# Swapping side chains on a nanobody against a nitrate reductase component

The target is a nitrate reductase component from Symbiobacterium, possibly a single domain of it. The site is a set of β-strands and their adjoining loops, where nonpolar side chains lie near acidic ones.

Target sequence: MVISGLVFQCDPARVEAVAARLAGVPGLSDITPGGRPGYLVGVLESPGTEASVRTLDHLRAIPGVYSVLPAYIQSVEEDRT

Starting nanobody: QVQLQESGGGLEQPGGSLRLSCATSGVTSSLNLIGWYRQAPGKQRELVATFASTGTTNYADFVEGRFTISRDNAKNTVYLQMNGLRPEDTAVYYCHAFSFNPDTLTLARYWGQGTQVTVSS

The predicted pose of the binder on its target:
Amino acid sequence: MVISGLVFQCDPARVEAVAARLAGVPGLSDITPGGRPGYLVGVLESPGTEASVRTLDHLRAIPGVYSVLPAYIQSVEEDRT
Amino acid sequence: QVQLQESGGGLEQPGGSLRLSCATSGVTSSLNLIGWYRQAPGKQRELVATFASTGTTNYADFVEGRFTISRDNAKNTVYLQMNGLRPEDTAVYYCHAFSFNPDTLTLARYWGQGTQVTVSS
């Protein structure tokens, strides 16, 4: 299992269409606006590195996507004894 | 820092209803998304429903209109109203929150401890 944080830089005029397209991508979750025009962020979970790379290549080809960059990801669990 | 506390799980009969609650505390104004995931024994954790800071809701296909996510900002609480429960809904339900800091390009995912929902005839 490979978990990647992603930042999408998109054409601001197409960002809603891109977000709708991203909703159908297996393993991609938590898609939300990234706080700047044209930015989206999300989390990709893949069974392995090869599958992750294939998905990233697909994402970069979506019309309106200018770039897909890795982001640092933190997970905070409830267990803090 | 964000802390999440689930409640409202339990045992129900098929066709029954439950309302799950997720009380949030800490710096909750920075959250981009809050919602629910579930994990059945031997399965991977899967999305159930989300409520984005934009007001947009999203549901997994298996929900089929049976569940409704809602938010009470005055109580800092997110709810999942679960109607028409089926045995396949049996799982641990986790509250989940997500934030993004564009200045540091850092994503933070927050998880509660989970609340058990059991649906059996």
């Amino acid at each position: 299992m490979v978990i990647s944080g992603l930042v999408f830089q998109c054409d601001p005029a197409r960002v809603e269409a891109v977000a709708a397209r991203l909703a159908g991508v297996p393993g991609l979750s938590d898609i939300t606006p990234g706080g700047r025009p044209g930015y989206l962020v999300g989390v990709l979970e893949s069974p392995g590195t090869e599958a992750s790379v294939r998905t990233l290549d697909h994402l970069r080809a979506i019309p309106g996507v200018y770039s897909v960059l890795p982001a640092y990801i933190q997970s905070v669990e409830e267990d803090r004894t | 820092q964000v802390q999440l506390q689930e409640s409202g799980g339990g045992l129900e009969q098929p066709g029954g209803s439950l309302r799950l609650s997720c009380a949030t505390s800490g710096v909750t104004s920075s959250l981009n998304l809050i919602g629910w995931y579930r994990q059945a024994p031997g399965k991977q954790r899967e999305l159930v429903a989300t409520f984005a800071s934009t007001g947009t809701t999203n549901y997994a296909d298996f929900v089929e209109g049976r569940f409704t996510i809602s938010r009470d900002n005055a109580k800092n609480t997110v709810y999942l109203q679960m109607n028409g429960l089926r045995p396949e809904d049996t799982a641990v339900y986790y509250c989940h929150a997500f934030s993004f800091n564009p200045d540091t390009l850092t994503l933070a995912r927050y998880w509660g401890q989970g609340t058990q929902v059991t649906v059996s005839s």

Numbering is sequential along each chain. All structures and binding effects here are model predictions, and experiments might show otherwise.

At the start, the binder's CDR3 pairs backbone to backbone with target Tyr72, Gln74 and Val76, while CDR1 rests on target Asp30 and Thr32. Each step swaps binder residues in the reference, the best design so far, and is compared with it.

## Step 1: p.Ala108His

p.Ala108His gives a poorer predicted binder. Binder Ala108 only grazes target Gln74, and with histidine the complex cannot be placed reliably. A ring may be too bulky beside the paired backbones.

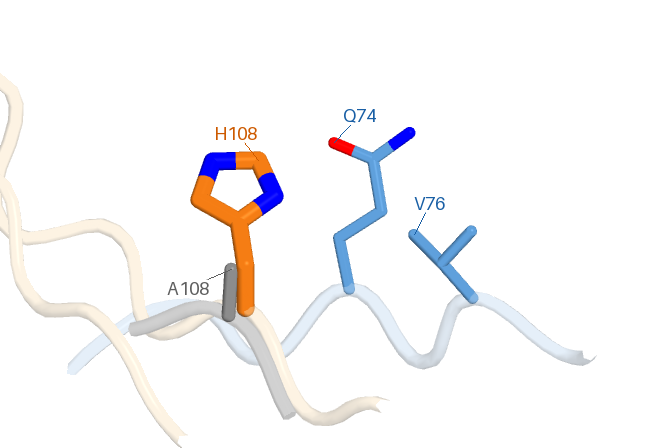
p.Ala108His near target Gln74 and Val76, with the old side chain gray, the new one orange and target residues blue. Here and below, any dashes link polar atoms that lie close in one sampled model; the discussion ignores those that don't recur across predictions.

## Step 2: p.Phe98Asp + p.Leu107Tyr

This pair is predicted to bind worse, and its pose is uncertain. Binder Phe98 lies against target Asp30 and Val41, and binder Leu107 against target Gly5, Val41, Ala71 and Ile73. The new aspartate could repel Asp30, or the tyrosine could crowd leucine's niche.

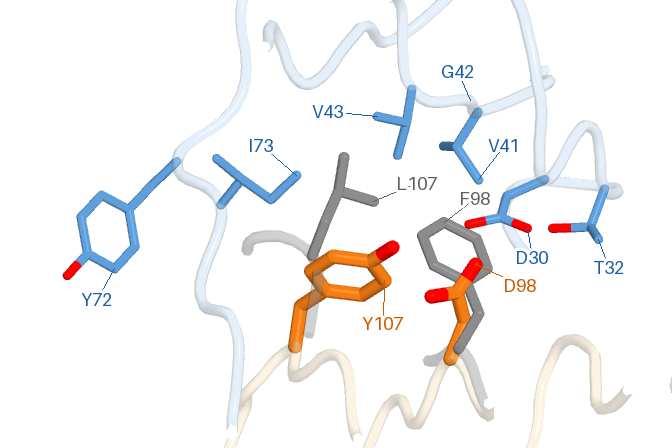
p.Phe98Asp + p.Leu107Tyr overlaid on the reference pose, with target Asp30, Val41 and Ile73.

## Step 3: p.Tyr110Ile

The swap is a predicted loss. Binder Tyr110 covers target Val76, while the isoleucine variant has no dependable placement. A flat ring may shield that valine better than a branched chain.

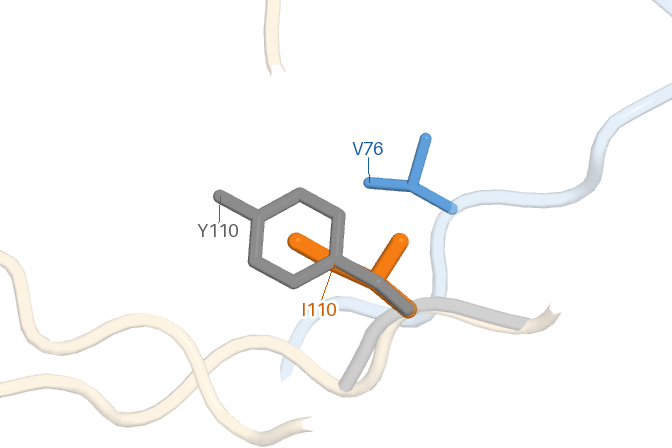
p.Tyr110Ile overlaid on the reference pose, beside target Val76.

## Step 4: p.Pro102Arg + p.Asp103Ser

These swaps make a poorer predicted binder, with no settled pose. In the reference, target Arg36 hydrogen-bonds to binder Pro102's backbone and forms a salt bridge with binder Asp103. Removing the acid while adding a positive charge plausibly creates repulsion.

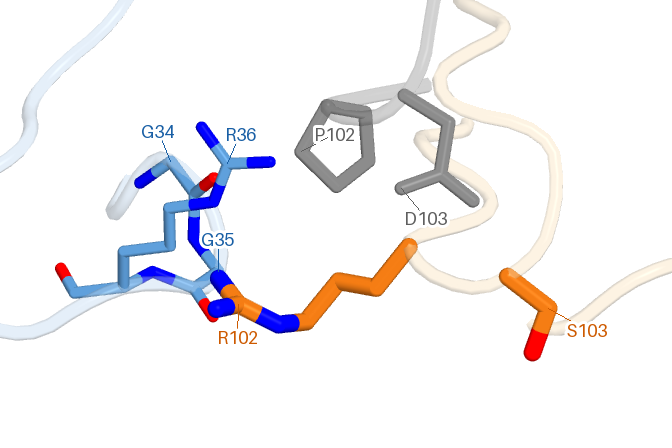
p.Pro102Arg + p.Asp103Ser overlaid on the reference pose, near target Gly34, Gly35 and Arg36.

## Step 5: p.Leu107Arg + p.Tyr110Trp

The variant is predicted to bind worse, and its contacts cannot be trusted. Arginine would bring a charge into the nonpolar niche of binder Leu107, a likely cost, though the larger ring over target Val76 could also matter.

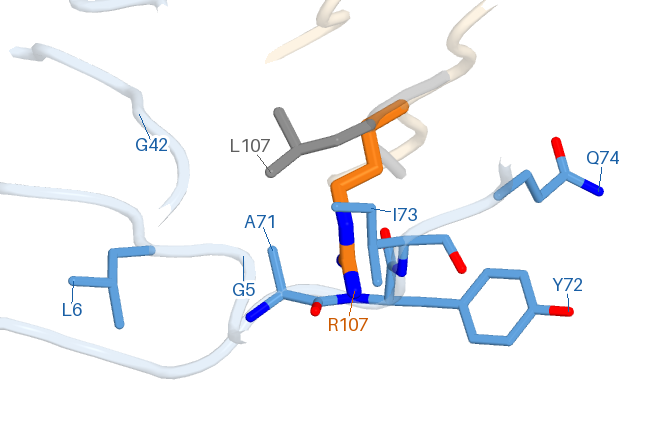
p.Leu107Arg overlaid on the reference pose, among target Gly5, Ala71 and Ile73.

## Step 6: p.Pro102Trp + p.Ala108Ser

Together these give a predicted gain and become the reference. Binder Trp102 trades proline's backbone bond to target Arg36 for a hydrogen bond to the target Gly34 backbone, and packs against target Gly34, Arg36 and Tyr39. Binder Ser108 hydrogen-bonds to target Gln74, which alanine's methyl cannot do. Either swap could be responsible.

Elsewhere, binder Asn32 gains a backbone hydrogen bond to target Thr32, binder Phe100 leaves target Gly34, and binder Asp103 loses its salt bridge.

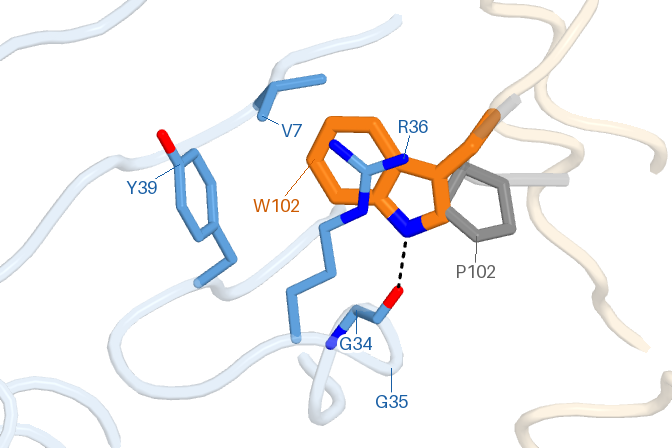
p.Pro102Trp with target Gly34, Arg36 and Tyr39.

## Step 7: p.Trp102Tyr

Tyrosine makes a poorer predicted binder. It keeps the hydrogen bond to target Gly34 and the same packing partners, so the contacts do not explain the difference. Tryptophan's broader ring may cover the loop more fully.

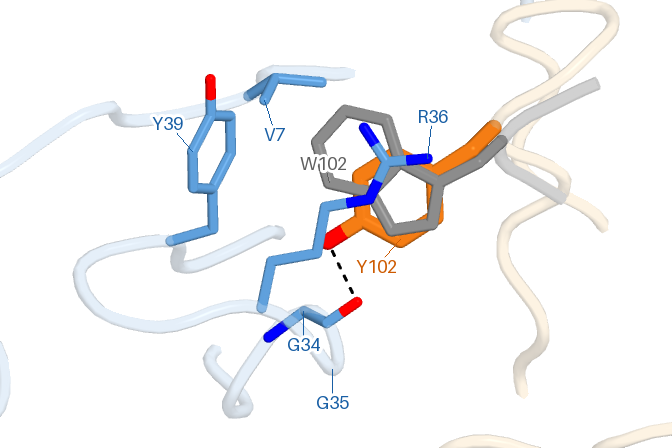
p.Trp102Tyr with target Gly34, Arg36 and Tyr39.

## Step 8: p.Leu33Ile + p.Ser108Gly

A large predicted loss follows, leaving the pose in doubt. Binder Leu33 rests on target Thr32, and isoleucine's branching near the backbone may fit less well. Glycine also removes the hydroxyl that bonds to target Gln74.

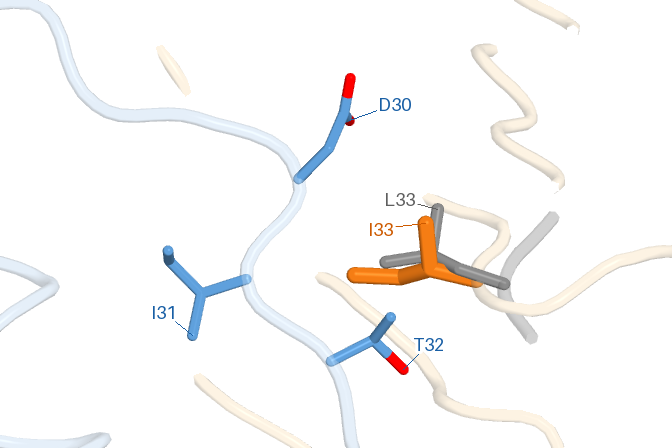
p.Leu33Ile beside target Asp30, Ile31 and Thr32.

## Step 9: p.Phe98Leu

This swap is predicted to bind better and is carried forward. Binder Phe98 presses on target Asp30, Thr32, Val41, Gly42 and Val43, whereas leucine only brushes most of them. Binder Trp111 gains backbone pairing with target Glu78, while binder Leu107 loses contact with target Ala71. The smaller side chain may let the strands settle together more easily.

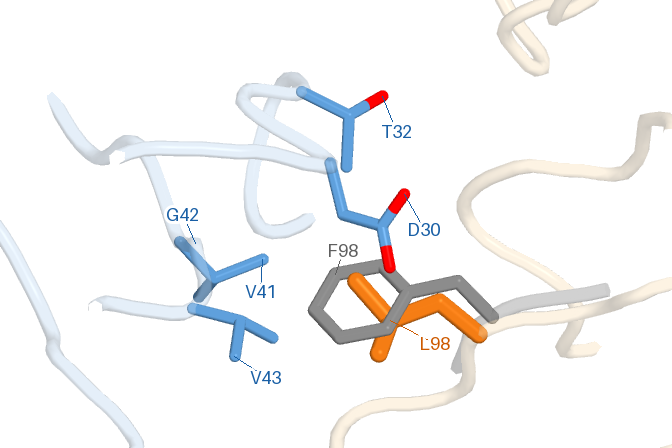
p.Phe98Leu facing target Asp30, Thr32, Val41 and Val43.

## Step 10: p.Leu33Gly + p.Arg109Gln

The result is a much poorer predicted binder, without a reliable pose. Binder Arg109 forms salt bridges with target Asp30 and Glu45 and lies along target Val43 and Ile73. Neutral glutamine cannot pair those charges, and glycine removes binder Leu33's packing on target Asp30 and Thr32. Both probably cost something.

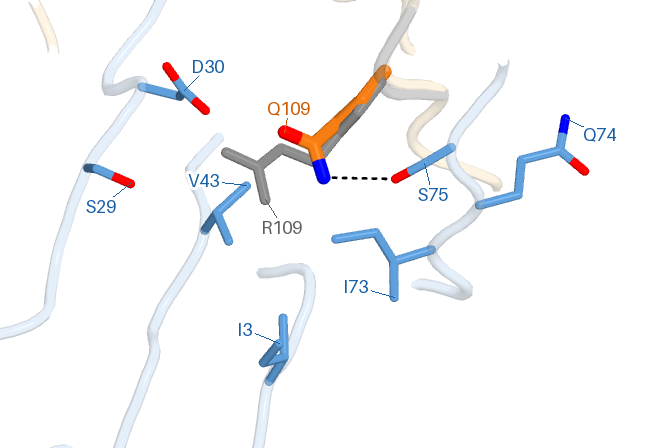
p.Arg109Gln near target Asp30, Val43 and Ile73.

## Step 11: p.Asn32Tyr + p.Leu33Phe

This pair is predicted to bind far worse, and no clear arrangement emerges. Binder Asn32 hydrogen-bonds to target Thr32 and the backbone of target Pro33, with binder Leu33 packed alongside. Two aromatic rings may be too much for this close approach.

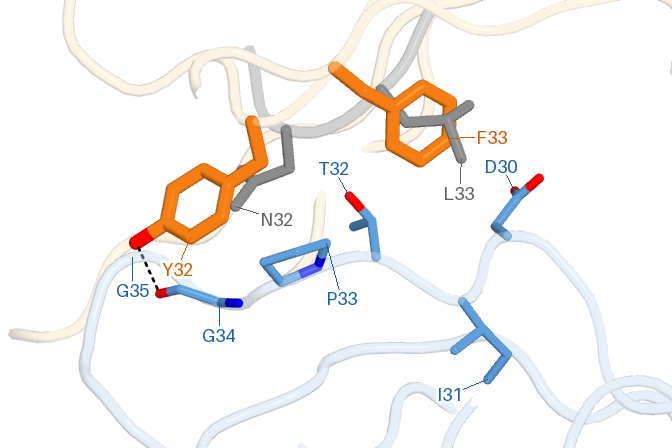
p.Asn32Tyr + p.Leu33Phe along target Asp30, Thr32 and Pro33.

## Step 12: p.Thr54Ser + p.Leu105Phe

The two swaps yield a better predicted binder, the new reference. Binder Phe105 keeps leucine's backbone pairing with target Tyr72 and adds packing against target Val7, Leu69 and Ala71. In CDR2, binder Ser54 touches target Pro33 more lightly than threonine does. Covering the nonpolar patch is the likelier cause, though neither swap is tested alone.

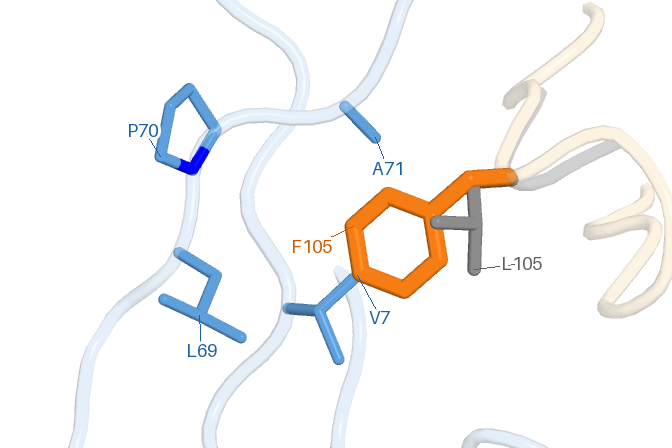
p.Leu105Phe with target Val7, Leu69, Pro70 and Ala71.

## Step 13: p.Phe100Ile + p.Ser108Gly

This combination is a predicted loss. Binder Ile100 keeps target Val41 but exchanges target Val7 for Gly34, and glycine gives up the hydrogen bond to target Gln74. Binder Leu98 now packs on target Asp30 and binder Trp102 on target Val7, apparently without making up the difference.

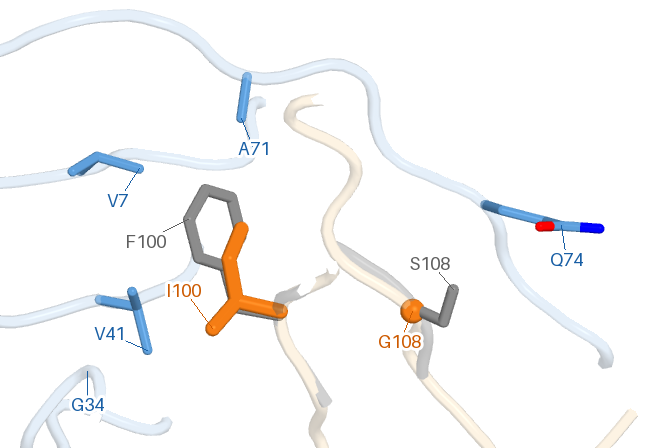
p.Phe100Ile + p.Ser108Gly with target Val7, Gly34, Val41 and Gln74.

## Step 14: p.Asn32Gln + p.Leu98Trp

Predicted binding is much worse, with no credible pose. Glutamine's extra length could misplace the amide that binder Asn32 offers the target Pro33 backbone. Tryptophan may overfill a space where leucine already does better than phenylalanine.

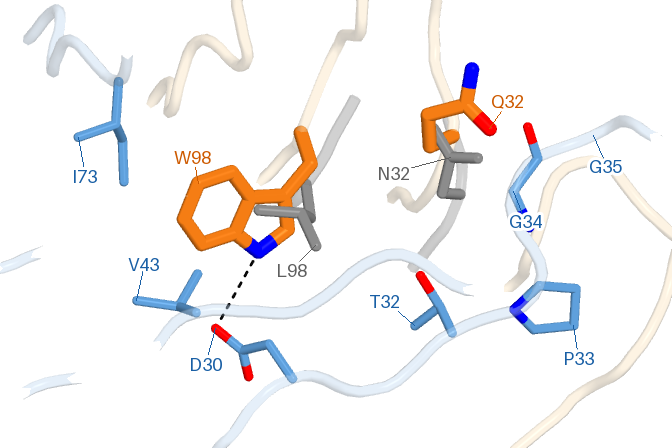
p.Asn32Gln + p.Leu98Trp near target Asp30, Thr32, Pro33 and Val43.

## Step 15: p.Asn32Tyr + p.Phe105Ile

These swaps bring a large predicted loss. Binder Tyr32 packs on target Gly34 and bonds to its backbone, replacing asparagine's bonds to target Thr32 and Pro33. Binder Ile105 retains target Ala71 and the backbone pairing but loses target Val7 and Leu69, although binder Trp102 picks up Val7. Shifted hydrogen bonds and thinner nonpolar cover may both contribute.

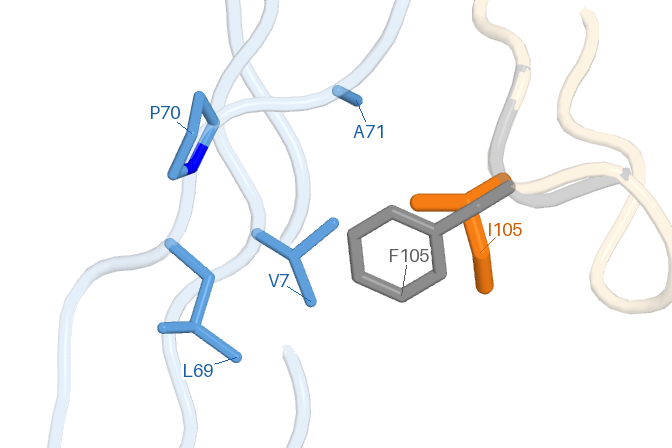
p.Phe105Ile with target Val7, Leu69 and Ala71.

## Step 16: p.Phe100Thr + p.Leu107Pro

The variant is a far poorer predicted binder whose placement is unresolved. Binder Leu107 pairs with the backbone of target Tyr72 and Gln74, and proline lacks the NH that such pairing needs. Threonine also offers target Val7 and Val41 much less nonpolar surface than binder Phe100.

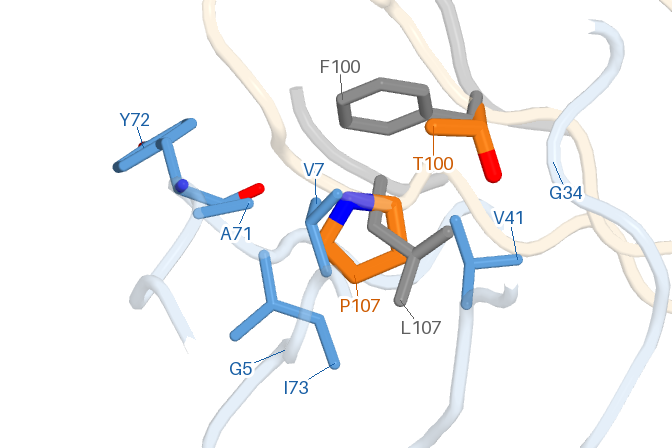
p.Phe100Thr + p.Leu107Pro overlaid on the reference pose, with target Val7, Val41 and Tyr72.

## Step 17: p.Thr28Ile + p.Asp103Gly

This pair is predicted to bind better and is kept. Neither binder position holds a lasting contact with the target before or after, so the interface offers no explanation. An effect on loop shape is possible.

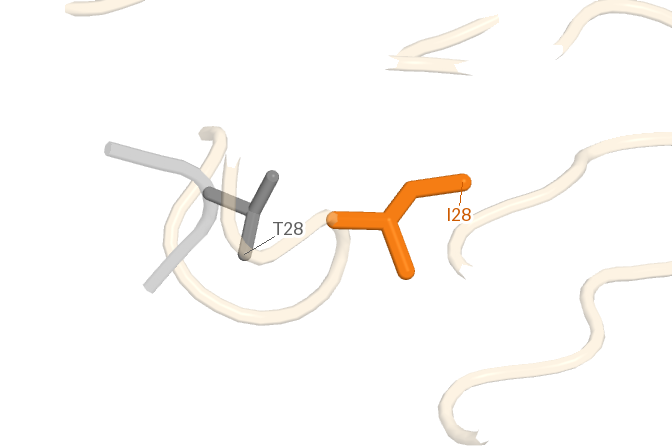
p.Thr28Ile, with no target residue close enough to draw.

## The resulting design

The best design carries p.Thr28Ile + p.Thr54Ser + p.Phe98Leu + p.Pro102Trp + p.Asp103Gly + p.Leu105Phe + p.Ala108Ser. It is predicted to bind far better than the starting nanobody, and its interface is modelled with confidence.

Final sequence: QVQLQESGGGLEQPGGSLRLSCATSGVISSLNLIGWYRQAPGKQRELVATFASSGTTNYADFVEGRFTISRDNAKNTVYLQMNGLRPEDTAVYYCHALSFNWGTFTLSRYWGQGTQVTVSS

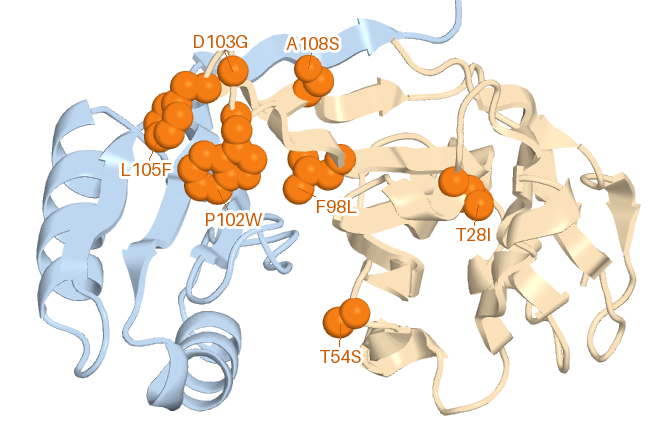
The final complex, with the target pale blue, the binder pale orange and side chains that differ from the start as orange spheres.

## What this target wants from a binder

The predictions favor a binder strand, from position 105 to 111, that pairs with the backbone of target Tyr72, Gln74, Val76 and Glu78. Along it they favor binder Phe105 over target Val7 and Leu69, binder Leu107 against target Val41, a small hydroxyl at 108 for target Gln74, and binder Tyr110 over target Val76. Binder Arg109 supplies the positive charge for target Asp30 and Glu45.

Beside the strand, they favor a modest nonpolar side chain at binder 98, phenylalanine at 100 and tryptophan at 102, against the target's Gly34 loop. Binder Asn32 and Leu33 hold target Asp30, Thr32 and Pro33, while binder Tyr37 and His96, never varied, hydrogen-bond to target Asp30.

Single swaps argue against histidine at binder 108, isoleucine at 110, and tyrosine in place of tryptophan at 102. Paired swaps, where blame is less certain, argue against charge or extra bulk at 98 and 107, proline in the pairing strand, larger residues at 32 and 33, and losing the charge at 109.